Substitutions in a minibinder against LivF

The target is LivF, the ATP-binding protein of a high-affinity branched-chain amino acid transporter from Pseudomonadota, or possibly one domain of it.

Target sequence: MFGPLSVQDNLLLGGYTRAERRAQRLDEMYALFPVLGEKRLLAAGTLSGGQQQMLAIARALMCEPRMLLLDEPSMGLAPLLVKEIFGVIARLKSRGIPILLVEQNAHAALSVADRGYVLETGAIALGGPAAQLLGDERVKAAYLGL

Starting binder, 75 residues: QDFLEKIKNRKFAIAIFDEDDFLEALFETFKEKGYEVTLEDDKKVVVTFSDGSKYIFEFDDDGDLIIKYVKKVNQ

Predicted complex (target, then binder):
Amino acid sequence: MFGPLSVQDNLLLGGYTRAERRAQRLDEMYALFPVLGEKRLLAAGTLSGGQQQMLAIARALMCEPRMLLLDEPSMGLAPLLVKEIFGVIARLKSRGIPILLVEQNAHAALSVADRGYVLETGAIALGGPAAQLLGDERVKAAYLGL
Amino acid sequence: QDFLEKIKNRKFAIAIFDEDDFLEALFETFKEKGYEVTLEDDKKVVVTFSDGSKYIFEFDDDGDLIIKYVKKVNQ
Repeated sequence: MFGPLSVQDNLLLGGYTRAERRAQRLDEMYALFPVLGEKRLLAAGTLSGGQQQMLAIARALMCEPRMLLLDEPSMGLAPLLVKEIFGVIARLKSRGIPILLVEQNAHAALSVADRGYVLETGAIALGGPAAQLLGDERVKAAYLGL
Repeated sequence: QDFLEKIKNRKFAIAIFDEDDFLEALFETFKEKGYEVTLEDDKKVVVTFSDGSKYIFEFDDDGDLIIKYVKKVNQ
């Protein structure tokens, strides 16, 4: 994300490999993220931390990826903004966008997922339906602080 | 390439949203990001790093995702 550039300019840069569809895709991003459309001419650096994360996600979506890779999107956000970003992820899920999400906030990640997997040293330690993992005593002890 | 390097050194909850052709989508995504990646028999995505280590993604017969990190062969 380029802070001095507008929200709209940041989005257009994300779509550079799909120039023929950039205008239509931009409109789709404003429909998906209305707040970005409201602020489209503002410098991206003036957005809240949660809105900057929304812009980062929208920019990634501009090139019509087969899958969205989210690398610790809640890292460094205050708790209210963490809740906000996971709300966005849930909305993307409801739109049918394939997502691979990596998170240290295991409870929040599993709360929005259909299926989850917990890794230790690069291998899956536990996996399955997210609701089952949230109730799993090993997950609670190791990752949820219970 | 930073994405997969972060996974191998951390405890993560990975949330996977089920989708038809998930492994093909994963393969194309990693290829677009510049990883050395292959899709074997339409069932296994293998990412190879410059040090010879690998990440392997596949579904087992029950439909659960298997993610393995494999150090350089014979070590």

In the starting model, the binder's first strand lies near target V102, E103 and Y117. Its first helix meets target L69, D71 and L100, its second helix covers R66, M67 and L69, and its fifth strand reaches R115, Y117 and I124.

All structures and effects on binding here come from computation, not experiment. Each design is compared with the baseline, the best design up to that point, and substitutions always refer to the binder.

Design 1. In what direction, if any, does A15F+E19S move binding to the target? Prediction: upward. On the first strand, A15 meets only target A113, whereas F15 packs against target L100 and Y117. Loop position 19 makes no steady contact either way. The ring plausibly buries more nonpolar surface, though its effect is not isolated. Both substitutions enter the baseline.

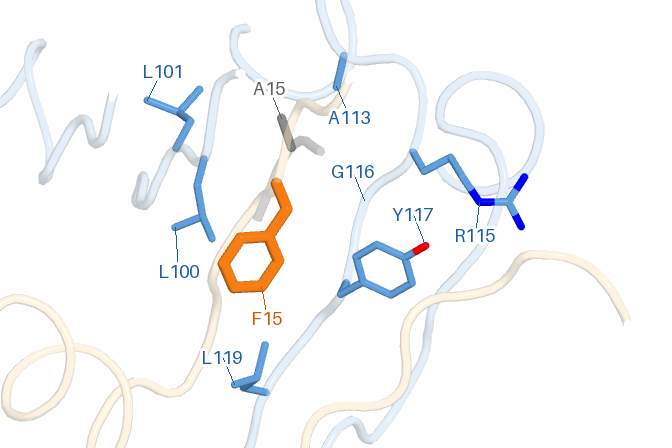
A15F near target L100, A113 and Y117, with the old side chain gray, the new one orange and target residues blue. Dashes in these pictures mark polar contacts in a single prediction; the discussion ignores those that don't recur across predictions.

Design 2. Does A13E+D18E reduce the binder's affinity? Prediction: no, affinity seems steady. Both original residues only graze the target. E13 forms a backbone hydrogen bond with target E103, while E18 in the loop hydrogen-bonds to target D114 and makes a salt bridge with R115. These additions bring no clear gain, perhaps because charged groups pay to shed water. The baseline stays.

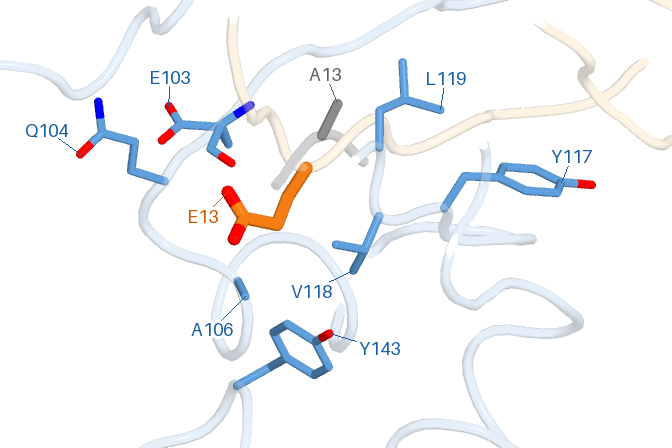
A13E near target E103, A106 and Y117.

Design 3. Is F17W+F22R+L26D harmful or helpful to the complex? Prediction: very harmful. In the baseline, F17 pairs its backbone with target I99 and rests on R115, while F22 and L26 in the second helix cover target M67. The variant cannot be placed reliably, so its contacts are unknown. Two charges on a nonpolar patch are a likely problem, and the larger tryptophan may add to it. The baseline stays.

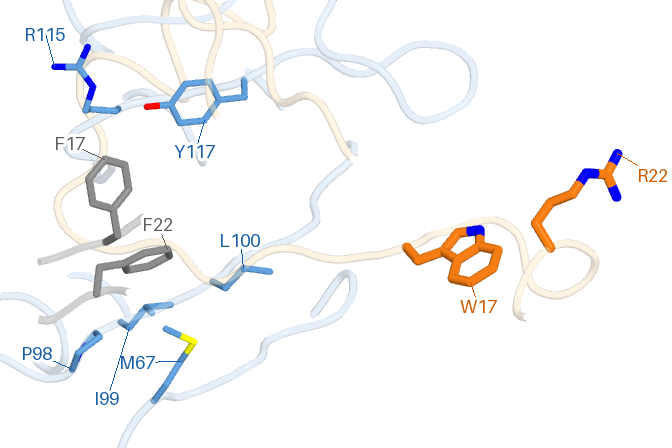
F17W and F22R laid onto the earlier design's pose, near target M67, I99 and R115.

Design 4. Imagine a binder that differs from the baseline only by I7S+F22K. How does its affinity compare? Prediction: lower. Binder I7 normally touches target V102, and F22 touches target M67. Again the variant's position is uncertain. Each helix trades a hydrophobic side chain for a polar one, which probably costs packing. Neither substitution is kept.

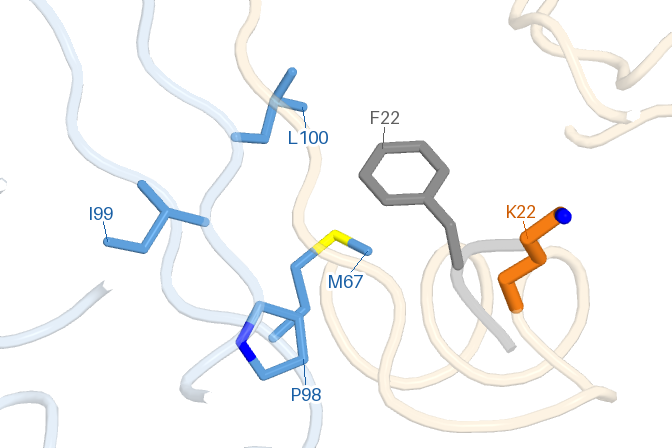
F22K near target M67, P98 and L100.

Design 5. Can you tell me whether F12V+A13K loses or gains affinity? Prediction: it gains. F12 lies against target A106, V118 and Y143, whereas V12 sits on V102 and L119 and pairs its backbone with L119. K13 turns a glancing contact into a backbone bond with target E103 and packing on A106. The strand appears better seated, and valine suits strand geometry. This pair joins the baseline.

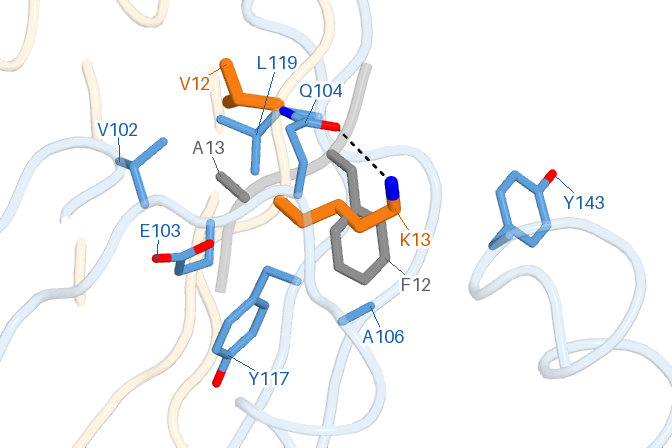
F12V and A13K near target V102, E103, A106 and L119.

Design 6. Is the binder improved by F3I+K71P? Prediction: it appears not; binding worsens. In the first helix, F3 spans target L69, D71, L100 and V102, but I3 reaches only L69 and V102. Binder I7 also leaves target V102, although K6 gains contacts. Binder position 71 has no steady partner before or after. Lost ring coverage is a reasonable explanation, but proline could affect the fold. The baseline stays.

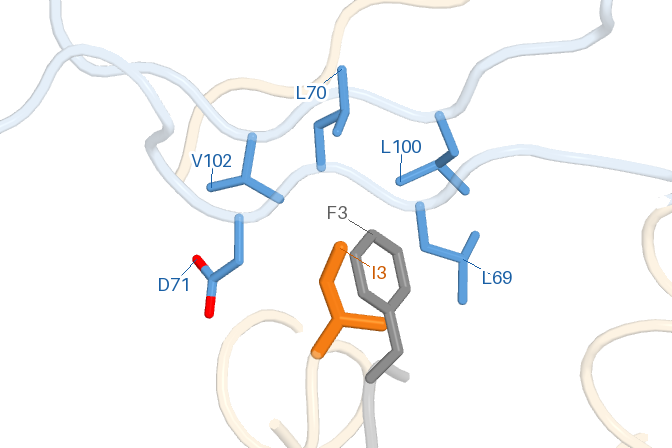
F3I near target L69, D71, L100 and V102.

Design 7. Which way, if at all, does K13L+F15M move binding? Prediction: downward. In the present baseline, F15 has different neighbors from those in design 1: target L101, E103, A106, A109, L110, A113 and G116. M15 keeps the backbone bond to L101 but packs only on L101 and A113. L13 adds target L110, Y117 and V118, apparently too little to offset the missing ring and lost contacts elsewhere along the strand. Both are dropped.

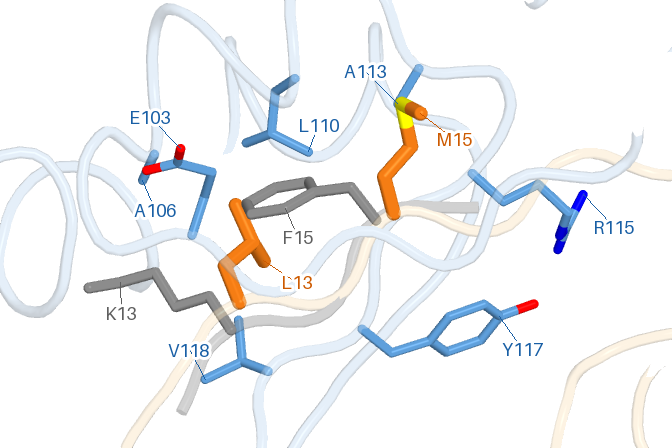
K13L and F15M near target A106, L110, A113 and Y117.

Design 8. Does F15L+I16V+F17L reduce affinity? Prediction: yes, affinity seems to decrease greatly. L15 retains only its backbone bond to target L101. V16 gives up packing on target L100, R115 and Y117, along with backbone bonds to D114 and R115. F17, which now nestles among target I89, K93, I99, L101, V112 and A113, becomes a leucine that hardly makes contact. Shrinking three neighbors together seems to unseat the strand, even though all remain hydrophobic. The baseline stays.

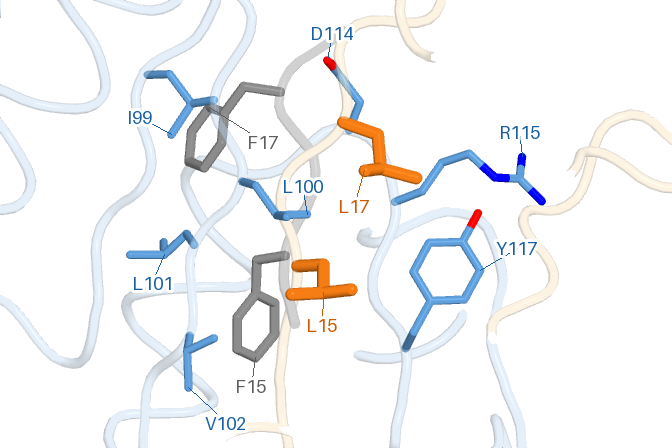
F15L and F17L near target I99, L101 and D114.

Design 9. Is K13A+F15V+I66V harmful or helpful? Prediction: harmful. A13 keeps the contacts of K13, and binder V66 merely brushes target Y117. V15 preserves much of the ring's neighborhood but loses target E103 and A106. Binder F17 also lets go of target L101, and D18 loses its salt bridge to target R115. As with methionine and leucine, a smaller residue at 15 may fill the site less well. Nothing is carried forward.

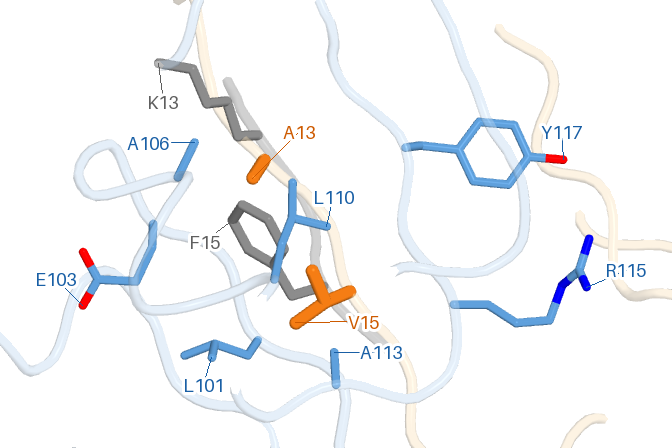
K13A and F15V near target L101, E103, A106 and L110.

Design 10. Picture the baseline with I14L+D18E+Y69N. How does its affinity compare? Prediction: higher. Like isoleucine, L14 packs on target L100 and L119 and pairs with Y117. The longer E18 adds packing on target R115 to the existing salt bridge, while remaining near the like charge of D114. Binder N69 gives up the tyrosine's packing on target G122 and A123, and binder I7 gains a backbone bond to G122. Credit is hard to assign, especially since D18E was part of a neutral design earlier. All three enter the baseline.

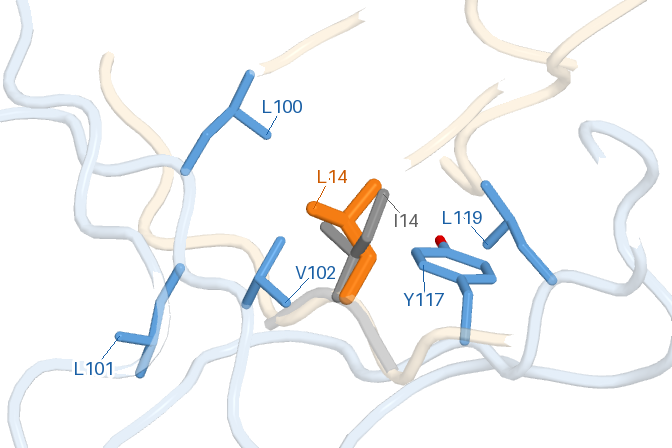
I14L near target L100, Y117 and L119.

Design 11. Would you say K6R+V12F loses or gains affinity? Prediction: it loses a great deal. R6 keeps the salt bridges to target D71 and E72 but stops packing on D71. F12 reproduces the valine's contacts with target V102 and L119, and binder F30 leaves target L69. These modest changes do not explain so large a drop, although design 5 also favors the variant with valine at 12. The baseline stays.

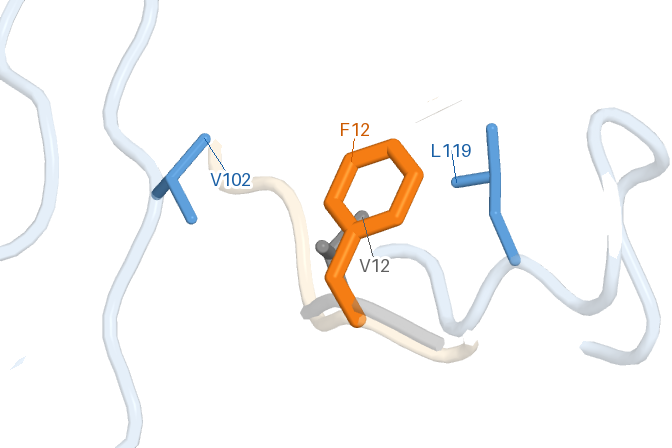
V12F near target V102 and L119.

Design 12. Is the binder improved by R10S+Y55L+I67M? Prediction: it appears so. S10 keeps the backbone bond to target T121. L55 still rests on target G122, without the tyrosine's hydrogen bond. Binder M67 adds G122 to the isoleucine's contacts with target L119 and I124, and binder N69 gains a hydrogen bond to the backbone of target T121. Together they may fit this turn of the target more snugly. All three join the baseline.

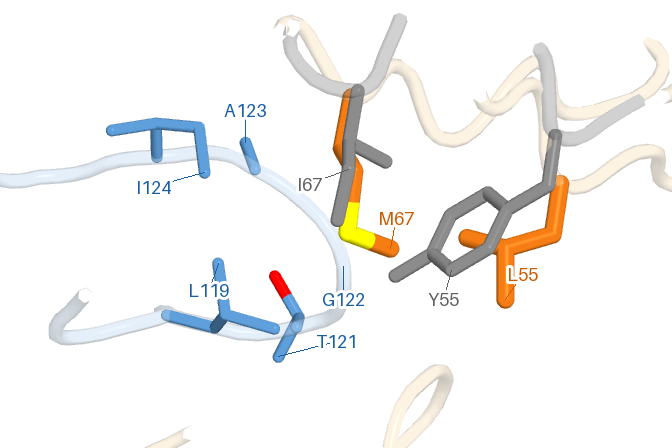
Y55L and I67M near target L119, G122 and I124.

Design 13. In what direction, if any, does K11R+F22R+F30W move binding? Prediction: sharply downward. R11 lies on target E120 just as lysine does. However, R22 scarcely reaches target M67, where F22 covers both M67 and P98, and W30 loses the phenylalanine's contact with target L69. The second helix seems to lose its hydrophobic footing, consistent with the earlier designs carrying a positive charge at 22. The baseline stays.

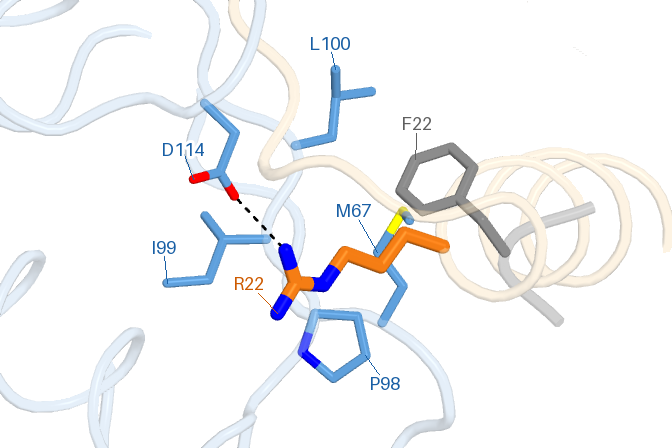
F22R near target M67 and P98.

Design 14. Does I16L+E24A+G63Q reduce affinity? Prediction: no, it seems about the same. L16 keeps the packing on target L100 and Y117 and the backbone bonds to D114 and R115. Q63 preserves the glycine's backbone hydrogen bond to target R115. A24 gives up a salt bridge with target R66, which suggests that this bridge is dispensable. With no clear gain, the baseline stays.

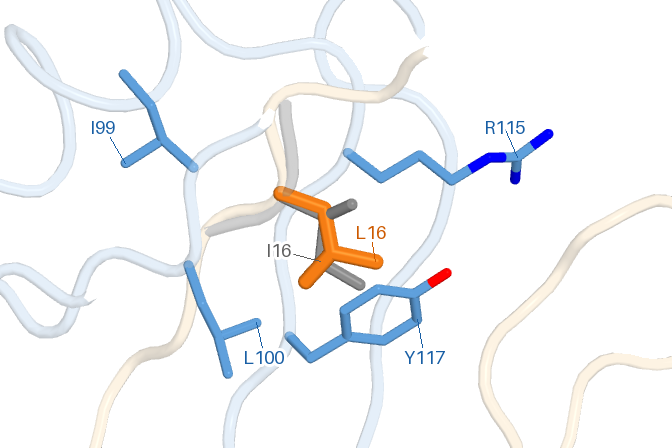
I16L near target L100, R115 and Y117.

Design 15. Is F15Y+T29I+L65I harmful or helpful? Prediction: neither; roughly neutral. Y15 keeps most of the ring's contacts, losing target A106 but adding packing and a hydrogen bond with Y143. I29 retains target L69 and loses M67. I65 trades the leucine's contacts with target Y117 and I124 for a hydrogen bond to R115. Gains and losses may cancel, and a second aromatic residue looks acceptable at 15. The baseline stays.

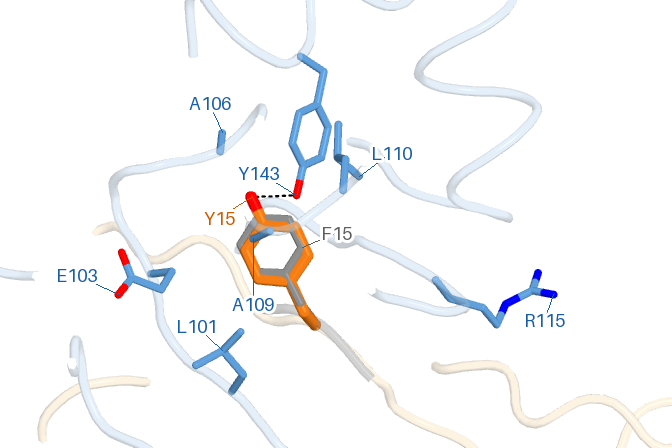
F15Y near target L101, L110 and Y143.

Design 16. Suppose the only difference from the baseline is L14F+F15I+F17R. How does affinity compare? Prediction: much lower. The binder shifts on the target. F14 leaves target L100 and L119 for much of the site that F15 held, and I15 takes over the backbone bonds to target D114 and R115, as if the strand has slipped by one residue. R17 reaches target K93 and G96 instead of the largely nonpolar pocket. Binder I7 and S10 lose their backbone bonds to the target. None is kept.

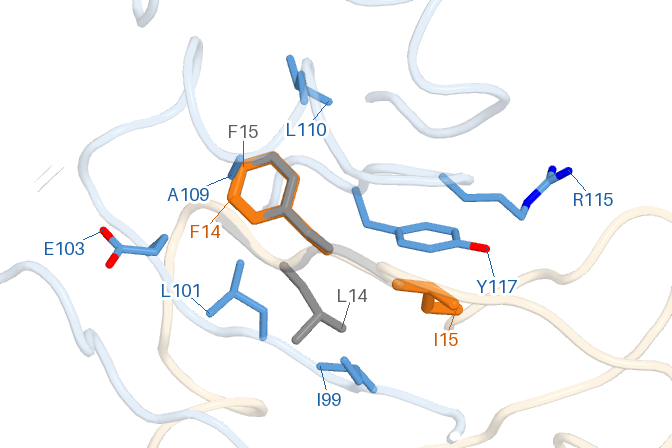
L14F and F15I near target L101, L110, R115 and Y117.

Design 17. Can you say whether Q1R+L14F+E24K loses or gains affinity? Prediction: it loses heavily. Position 1 has no steady contact either way. F14 keeps the leucine's partners and adds packing on target Y117, but binder I7 leaves target V102 and I16 leaves L100, so the ring may crowd its neighbors. K24 loses the salt bridge to target R66. Alanine does that too in a neutral design, but lysine could also repel the arginine. The baseline stays.

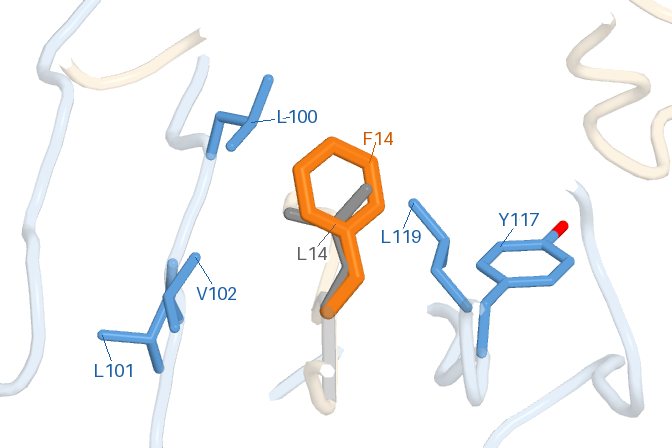
L14F near target L100, Y117 and L119.

The best binder overall is design 12, which carries R10S+F12V+A13K+I14L+A15F+D18E+E19S+Y55L+I67M+Y69N. It is predicted to bind far better than the starting binder, with a confidently modelled interface.

Final sequence: QDFLEKIKNSKVKLFIFESDDFLEALFETFKEKGYEVTLEDDKKVVVTFSDGSKLIFEFDDDGDLIMKNVKKVNQ

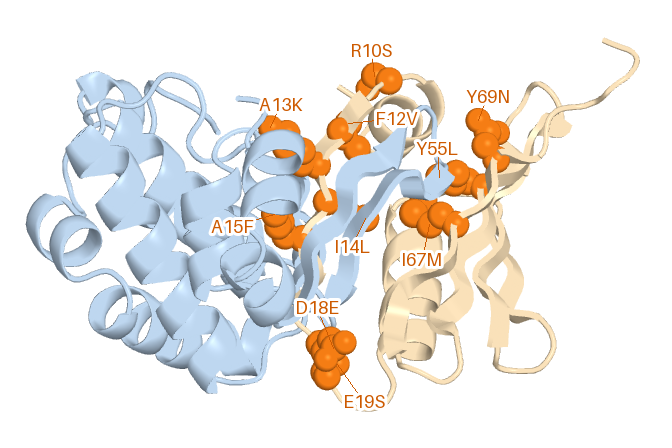
The final complex, with the target pale blue, the binder pale orange and side chains that differ from the start as orange spheres.

What does this target want from a binder? Because the substitutions come in groups, the preferences at single positions are inferences. The predictions favor a strand, binder residues 12 to 17, that pairs its backbone with target I99, L101 and E103 on one side and D114, R115, Y117 and L119 on the other. They favor aliphatic side chains at 12, 14 and 16, namely valine, leucine, and isoleucine or leucine, over target L100, V102, Y117 and L119. Rings suit 15 and 17: phenylalanine or tyrosine against target A106 to A113, and phenylalanine toward I89 and V112.

Around that strand, the predictions favor binder F3 and I7 over target V102, and F22, L26 and F30 over target M67 and L69. Binder L55, M67 and N69 fit around target G122, while binder K6 and E18 supply opposite charges to target D71, E72 and R115. The changes to avoid, on these predictions, are charges at binder 17, 22 or 26, smaller side chains at 3, 7, 15 or 17, phenylalanine at 12 or 14, and tryptophan at 17 or 30.